Researcher: The target is a bacterial ASCH domain-containing protein: MGNKIRHGKGNFKSIGDNMEKESVIKMWKDYILSLGEDEKQTDKTYSAWYFCDNEQDAHELAQLVLEGTKKATASLFDSYEFENDSLPKKGDHSIITNWQGEAICIIKTTNVEVVPFKNVTEEFARTEGEGDKSLRYWKNCHWDYFSREAKAIGKQADENMLVVCEKFEVVYK

The starting binder is a nanobody: QVQLQESGGGLVQPGGSLRLSCAASGSTLPPFLMGWYRQPPGKQREWVATIIIDGIISYADSVKGRFAISRDNAKNTVYLQMNDLKPEDTAVYYCNAYLNLKESWGQGTQVTVSS

Predicted starting complex, target first:
């Protein structure tokens, strides 16, 4: 099982850049060493990606993670199936990048649920930590985002679309 | 296309238990996701639980701690163990499944919780 580099979680595009790869590889190496492990012997792997589908949101959301305000993220279930990619699992490591692919921090997944959009809870919206942290704000913003993601794979957003709700903690900055 | 067949519904007293089953056929691969929904009398269909092939399980708040979803991939069957049943659990229960971006639904099985 090898390390993966993705950009735009749920929209698995690769931007591939030597400078981008170097910052991610360096951060992973530094993290593994900080745990007292050998990077060449570890069985730990990572994915690298940025939030959302535009530069402004990718940067703003990464900053919220660094500040400890954002502790969850949401993805469209159909995007995972469309790309034939695995859902996140508890214990997975992700290197969050900015829009340019430069490493910002490492997060570790602590919980994953798959629920219909209309069943996302106030508690999850608060944990995701965006805007005023309300469910109303969460649904407005994610409806717009998921509508774009659904359209890109030939589908339409609706209230019953399945959402991958992932909670995480920052483990390295 | 996956075909789904629910069974196990019936009449039960408050506080009782039922186990629903849903067999999937028409595919040699187990569905990536299976789930249960229900439609109470006079209401819209509502989500109950979801289970992914790799074991991720999710529940609606109204059933957490009382219902348990599980699956047997060798039999292509999903189960819903319903405990501590209440009158508000009365509904037609529907199984659904996702395989290859296509959603399939069963015909439903009636659960009635009444004294």
């Amino acid at each position: 099982m090898g390390n993966k580099i993705r950009h735009g979680k749920g929209n698995f595009k690769s931007i591939g850049d030597n400078m981008e790869k170097e910052s991610v590889i360096k951060m992973w190496k530094d993290y593994i060493l900080s745990l007292g492990e050998d990077e060449k012997q570890t069985d730990k792997t990572y994915s690298a990606w940025y939030f959302c589908d535009n530069e402004q949101d990718a940067h703003e959301l990464a900053q919220l993670v660094l500040e400890g305000t954002k502790k969850a993220t949401a993805s469209l279930f159909d995007s995972y199936e469309f790309e034939n990619d695995s859902l996140p699992k508890k214990g997975d490591h992700s290197i969050i990048t900015n829009w340019q692919g430069e490493a910002i921090c490492i997060i570790k997944t602590t919980n994953v649920e798959v629920v219909p959009f209309k069943n996302v809870t106030e508690e999850f919206a608060r944990t995701e930590g965006e805007g005023d942290k309300s469910l109303r704000y969460w649904k407005n913003c994610h409806w717009d985002y998921f509508s774009r993601e659904a359209k890109a794979i030939g589908k339409q957003a609706d209230e019953n679309m399945l959402v991958v709700c992932e909670k995480f903690e920052v483990v390295y900055k | 296309q996956v075909q789904l067949q629910e069974s196990g519904g019936g009449l039960v007293q408050p506080g009782g238990s039922l186990r629903l089953s849903c067999a999937a056929s028409g595919s040699t691969l187990p569905p990536f996701l299976m789930g249960w929904y229900r439609q109470p009398p006079g209401k819209q269909r509502e989500w109950v639980a979801t289970i992914i092939i790799d074991g991720i399980i999710s529940y609606a708040d109204s059933v957490k701690g009382r219902f348990a979803i599980s699956r047997d991939n060798a039999k292509n069957t999903v189960y819903l163990q319903m405990n501590d049943l209440k009158p508000e659990d009365t509904a037609v229960y529907y199984c659904n499944a996702y395989l290859n971006l296509k959603e399939s639904w069963g015909q439903g099985t009636q659960v009635t919780v009444s004294s």

How does it sit on the target?

Modeller: None of these binders has been made or tested, so every structure and binding effect is a prediction. Numbering runs sequentially along each chain and follows no antibody scheme.

In the binder's CDR1 loop, F32 and L33 rest against target F77, and L33 also meets target L162. In CDR2, I52 touches target L87 and V114, D54 touches target K89, and I56 lies against target L87 and V112. Binder S58 contacts target E113 and hydrogen bonds to the backbone of target V114. Framework W47 covers target V115, P116 and N119.

In CDR3, Y98 meets target F77 and L162, while L101 lies against target D78, E81 and F82. The binder's backbone hydrogen bonds to target E81 through N100, and to target E81 and K155 through L101.

Researcher: Each trial edits the best binder so far, the parent. What does N to Q at position 100 do?

Modeller: The predicted effect is neutral, so the parent stays. Both residues bond to target E81 through their backbone, which probably leaves a longer side chain little to add.

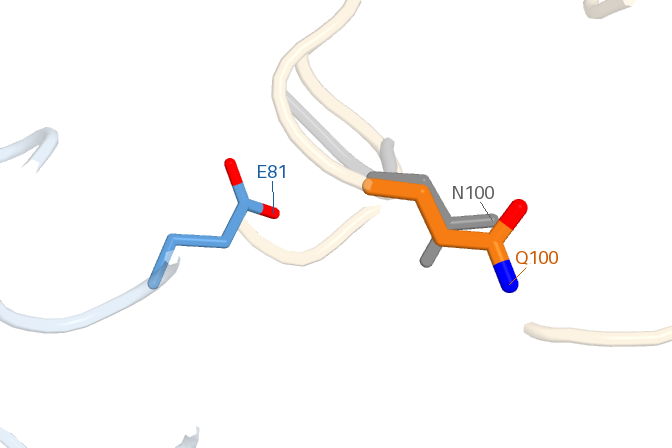
N to Q at position 100 beside target E81, with the old side chain gray, the new one orange and the target blue. These views use one predicted model apiece and draw its polar contacts as dashes; a bond that most other predictions lack is treated as absent in the text.

Researcher: And L to I at position 99, also in CDR3?

Modeller: Essentially no change is predicted, and L99 remains. Either isomer only grazes target E81, so moving the branch point seems to matter little.

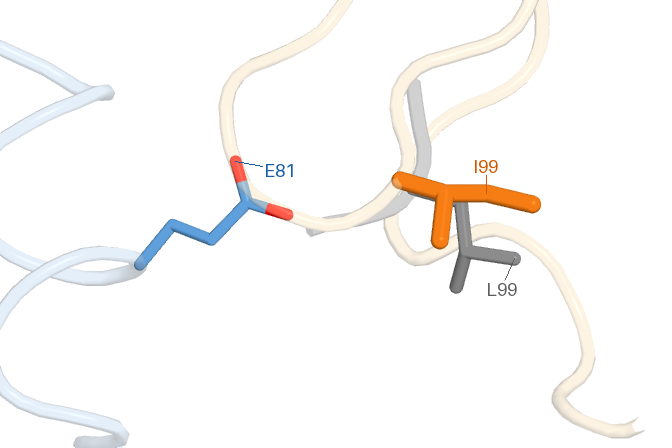
L to I at position 99, with target E81.

Researcher: What about L to Y at position 99?

Modeller: Again the predicted effect is neutral, and the edit is dropped. Despite its ring and hydroxyl, tyrosine makes the same marginal contact with target E81.

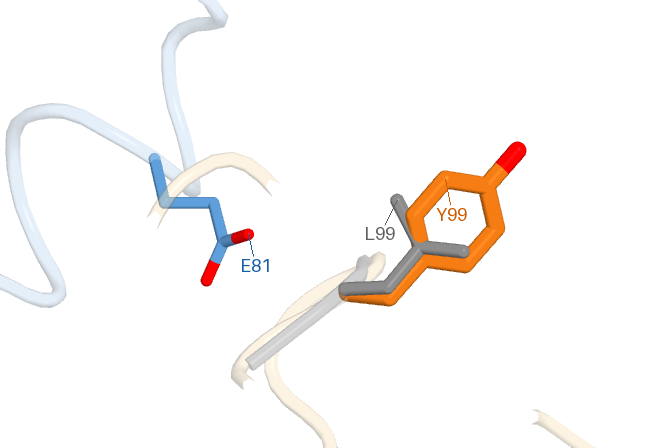
L to Y at position 99, with target E81.

Researcher: In CDR2, how does I to M at position 52 fare?

Modeller: It has a negative predicted effect, so I52 stays. Methionine keeps the contacts with target L87 and V114 and reaches target F77, while binder L33 picks up target V114. A longer, more flexible chain may cost more to accommodate than those contacts return.

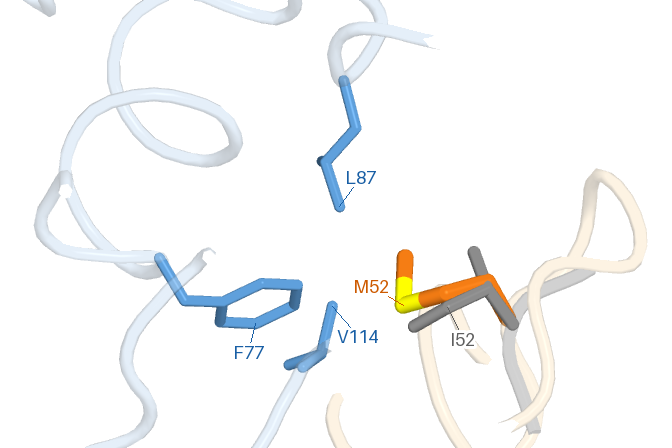
I to M at position 52, among target F77, L87 and V114.

Researcher: What comes of F to L at position 32, in CDR1?

Modeller: The predicted effect is positive, and this becomes the parent. Leucine still rests on target F77 and now touches target E81 too. An aromatic ring appears unnecessary here, and the smaller side chain may fit between them better.

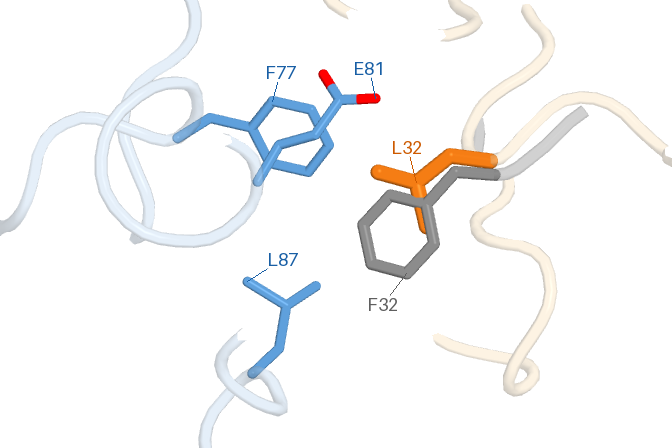
F to L at position 32, with target F77, E81 and L87.

Researcher: Suppose we combine D to I at position 54, I to F at 56, L to K at 99 and L to Y at 101?

Modeller: The predicted effect is strongly negative, and none is kept. In the parent, I56 meets target L87 and V112, and L101 meets target D78, E81 and F82, while binder D54 and L99 hardly engage. The variant cannot be placed reliably. Larger rings at the engaged positions might crowd the interface, but no edit is isolated.

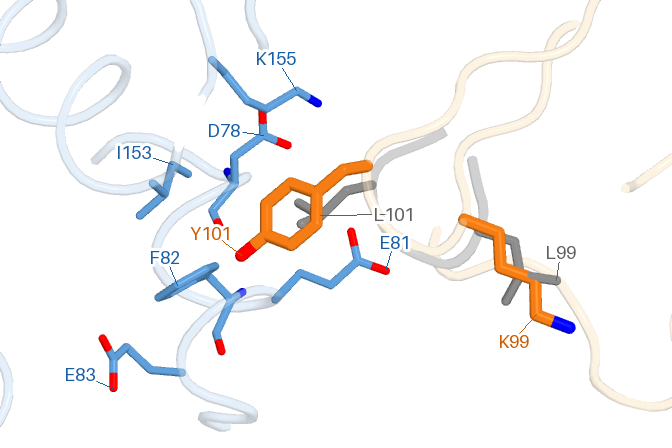
L to Y at position 101 and L to K at 99, overlaid on the parent's pose, with target D78, E81, F82, E83, I153 and K155.

Researcher: What does S to T at position 58 do?

Modeller: Its predicted effect is negative, so serine stays. Threonine retains the contact with target E113 and the hydrogen bond to target V114's backbone, and adds contact with target V115. These contacts don't explain the decline, though the extra methyl may sit awkwardly against this strand.

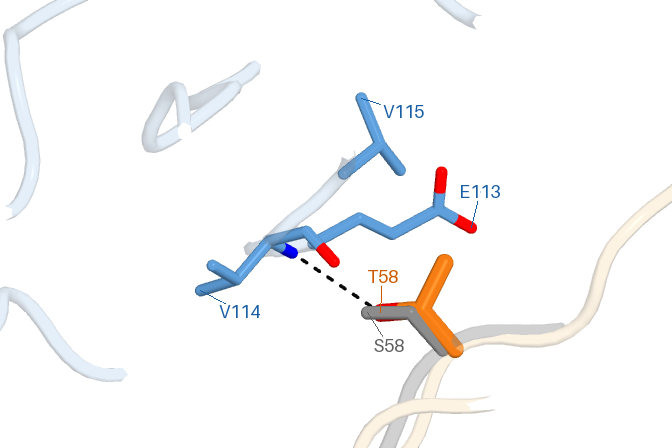
S to T at position 58, beside target E113, V114 and V115.

Researcher: How about L to I at position 33, T to S at 50, D to L at 54 and L to I at 99?

Modeller: Together they have a large negative predicted effect, leaving the parent in place. No dependable binding arrangement emerges. The edit at 99 is neutral alone, and binder T50 and D54 only brush target V114 and L87, respectively. That makes binder L33, seated on target F77 and L162, a plausible but unproven sensitive point.

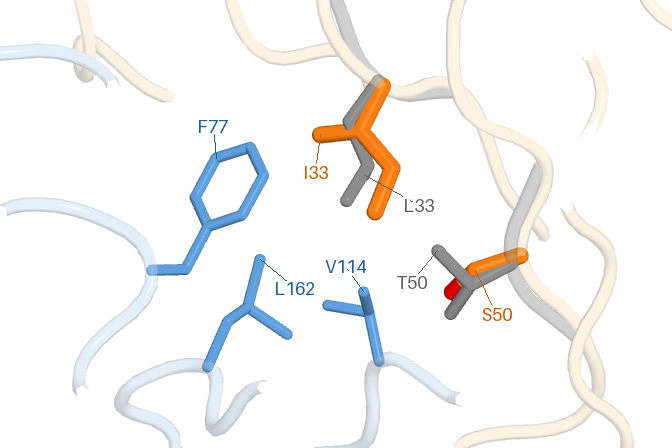
L to I at position 33 and T to S at 50, overlaid on the parent's pose, with target F77, V114 and L162.

Researcher: And L to H at position 33, I to D at 52, N to T at 100 and L to A at 101?

Modeller: This too is strongly negative in the prediction and is discarded. The variant's placement is uncertain. Binder L33 and I52, which face hydrophobic target residues, turn polar or charged, and alanine offers less surface than leucine to target F82 and its neighbours. Any of these could contribute.

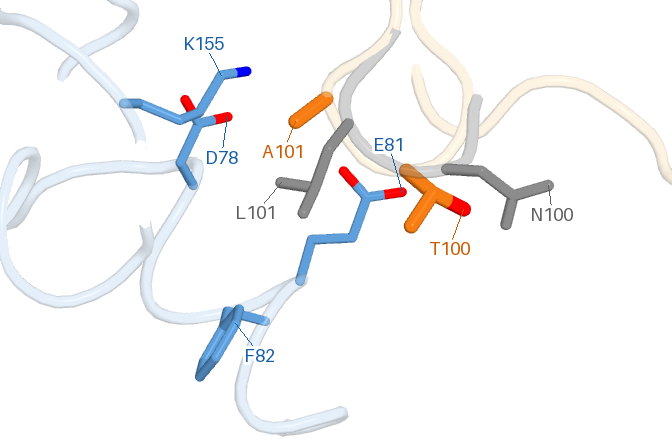
L to A at position 101 and N to T at 100, overlaid on the parent's pose, with target D78, E81, F82 and K155.

Researcher: What happens with L to G at position 101 alone?

Modeller: The predicted effect is negative, and the parent keeps leucine. Glycine preserves the backbone hydrogen bonds to target E81 and K155 but gives up the packing against target D78, E81 and F82, which probably accounts for the loss.

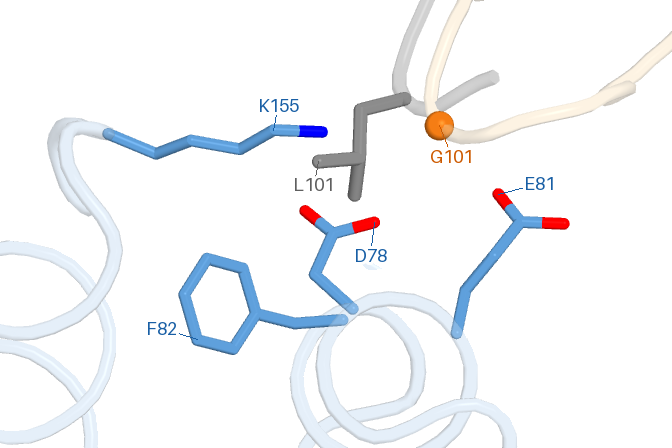
L to G at position 101, with target D78, E81, F82 and K155.

Researcher: What about L to V at position 32, L to P at 33, T to V at 50 and S to F at 58?

Modeller: A strongly negative effect is predicted, so the parent stands. There is no trustworthy pose to interpret. Proline could distort CDR1 where it meets target F77, and phenylalanine lacks serine's hydroxyl for bonding to target V114, but neither can be singled out.

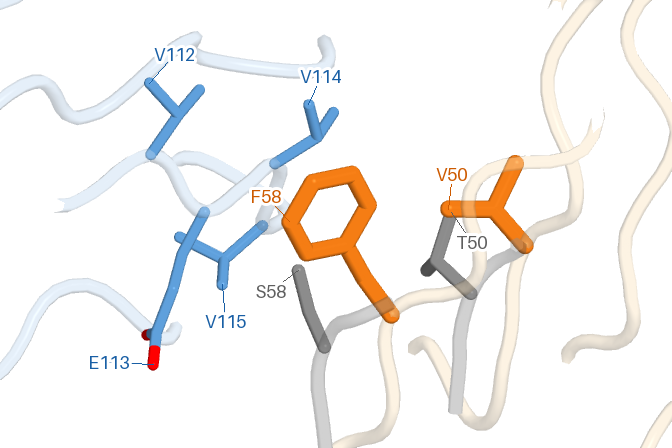
S to F at position 58 and T to V at 50, with target V112, E113, V114 and V115.

Researcher: And L to M at position 33, T to M at 50, I to R at 56 and L to H at 101?

Modeller: The predicted effect is again strongly negative, and nothing carries forward. How this variant would sit is unresolved. Arginine brings charge where binder I56 meets hydrophobic target L87 and V112, but well-seated leucines change too, so the cause stays open.

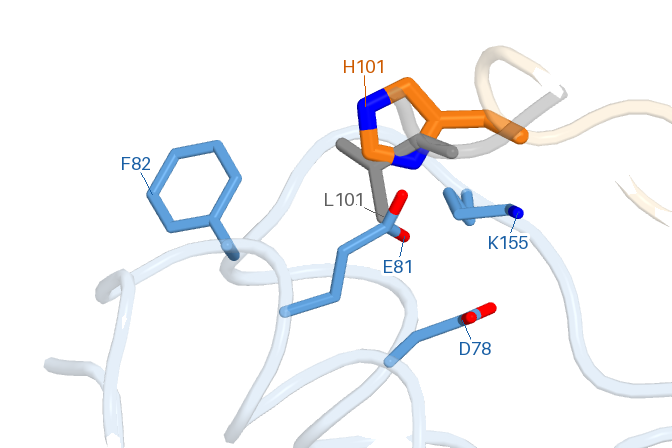
L to H at position 101, with target D78, E81, F82 and K155.

Researcher: How does L to Y at position 101 do by itself?

Modeller: Its predicted effect is negative, so it is not adopted. Tyrosine keeps leucine's packing partners, extends to target I153 and K155, and hydrogen bonds to the backbone of I153. However, its own backbone bond to target K155 disappears, and binder I56 loses target L87. Fitting the ring may shift the binder at the expense of existing contacts.

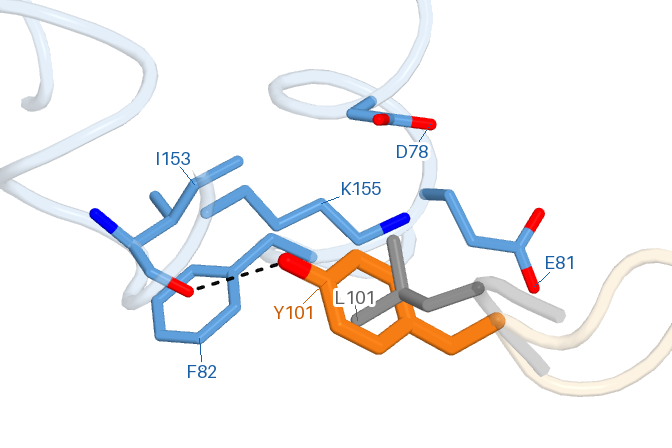
L to Y at position 101, with target D78, E81, F82, I153 and K155.

Researcher: What about L to R at position 32, I to L at 57, Y to H at 98 and L to G at 101?

Modeller: The predicted effect is positive, and all four edits enter the new parent. Arginine keeps leucine's contact with target F77, forms a salt bridge with target E81, and hydrogen bonds to the backbones of target Y80 and D85. Its long chain and charged tip suit a hydrophobic patch with an acidic rim.

Binder L57 skims target E113, where isoleucine had no steady contact. Binder H98 keeps target F77 and L162, and L33 gains target V114. Binder G101 retains only its backbone bond to target K155. Since that edit is negative alone, the others may be compensating. Arginine is an appealing explanation, but this trial doesn't isolate it.

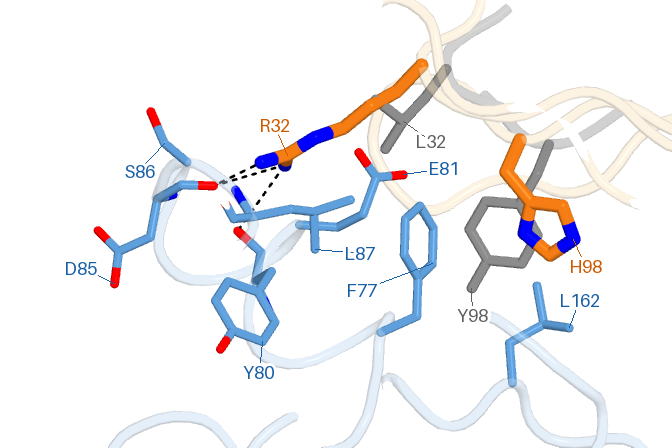
L to R at position 32 and Y to H at 98, with target F77, Y80, E81, D85, S86, L87 and L162.

Researcher: What does I to T at position 52 do?

Modeller: It has a positive predicted effect and is carried forward. Threonine stays on target L87 but lets go of target V114, while binder R32 gains packing against target E81 and a hydrogen bond to target N84. Given methionine's result, less bulk here may help the neighbouring loop settle.

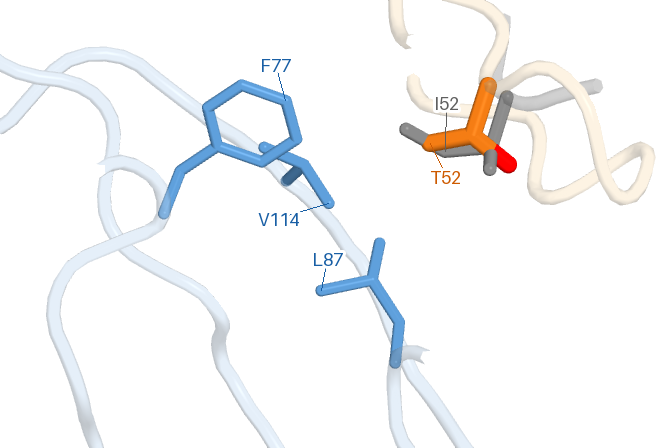
I to T at position 52, with target F77, L87 and V114.

Researcher: And L to R at position 33?

Modeller: The predicted effect is strongly negative, so L33 stays. Arginine still touches target F77 and L162 but loses target V114, which binder T50 now contacts. Burying a charge in this hydrophobic patch is probably costly.

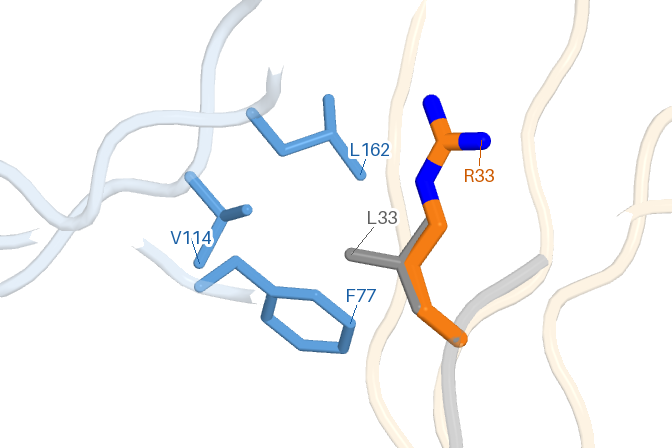
L to R at position 33, among target F77, V114 and L162.

Researcher: What about L to F at position 33?

Modeller: Here too the predicted effect is large and negative, and the parent is unchanged. Phenylalanine keeps target F77, V114 and L162, while binder T52 gains target V114 and binder I56 gains target E113. Yet binder R32 loses its packing on target E81 and its bond to target N84. Hydrophobicity alone seems insufficient, and leucine's size and shape probably matter too.

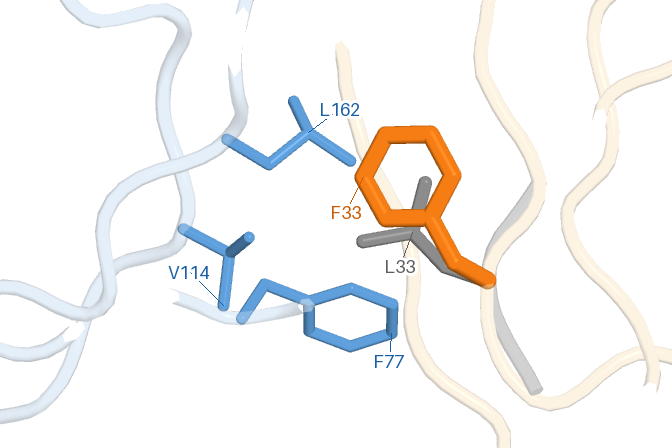
L to F at position 33, among target F77, V114 and L162.

Researcher: Which design is best overall?

Modeller: The current parent, predicted to be far better than the start. It carries F to R at position 32, I to T at 52, I to L at 57, Y to H at 98 and L to G at 101: QVQLQESGGGLVQPGGSLRLSCAASGSTLPPRLMGWYRQPPGKQREWVATITIDGILSYADSVKGRFAISRDNAKNTVYLQMNDLKPEDTAVYYCNAHLNGKESWGQGTQVTVSS

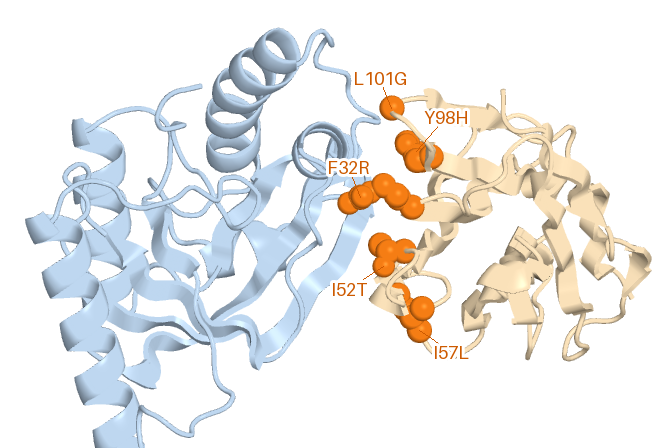
The final complex, with the target pale blue, the binder pale orange and side chains that differ from the start as orange spheres.

Researcher: So what does this target want from a binder?

Modeller: The predictions favor a closely fitted hydrophobic core with polar contacts around it. In the confidently modelled final interface, binder L33 covers target F77, V114 and L162, supported by the ring of binder H98. Binder W47 lies over target V115, P116 and N119, and hydrophobic I56 meets target L87 and V112. Compact threonine is preferred at binder position 52, against target L87.

At the acidic rim, binder R32 offers a long, hydrogen-donating side chain to target E81, N84 and D85, although its benefit is only seen in combination. Small hydroxyl-bearing residues at binder positions 50 and 58 bond to target V114's backbone. Binder N100 and G101 use their backbones to hold target E81, and G101 also holds target K155, though glycine is not favored as a lone edit.

The predictions argue against arginine or phenylalanine at binder position 33, extra bulk at 52 or 58, and tyrosine at 101, while single edits at 99 offer little. Several unfavorable edits add contacts, so judge each by how the whole interface fits.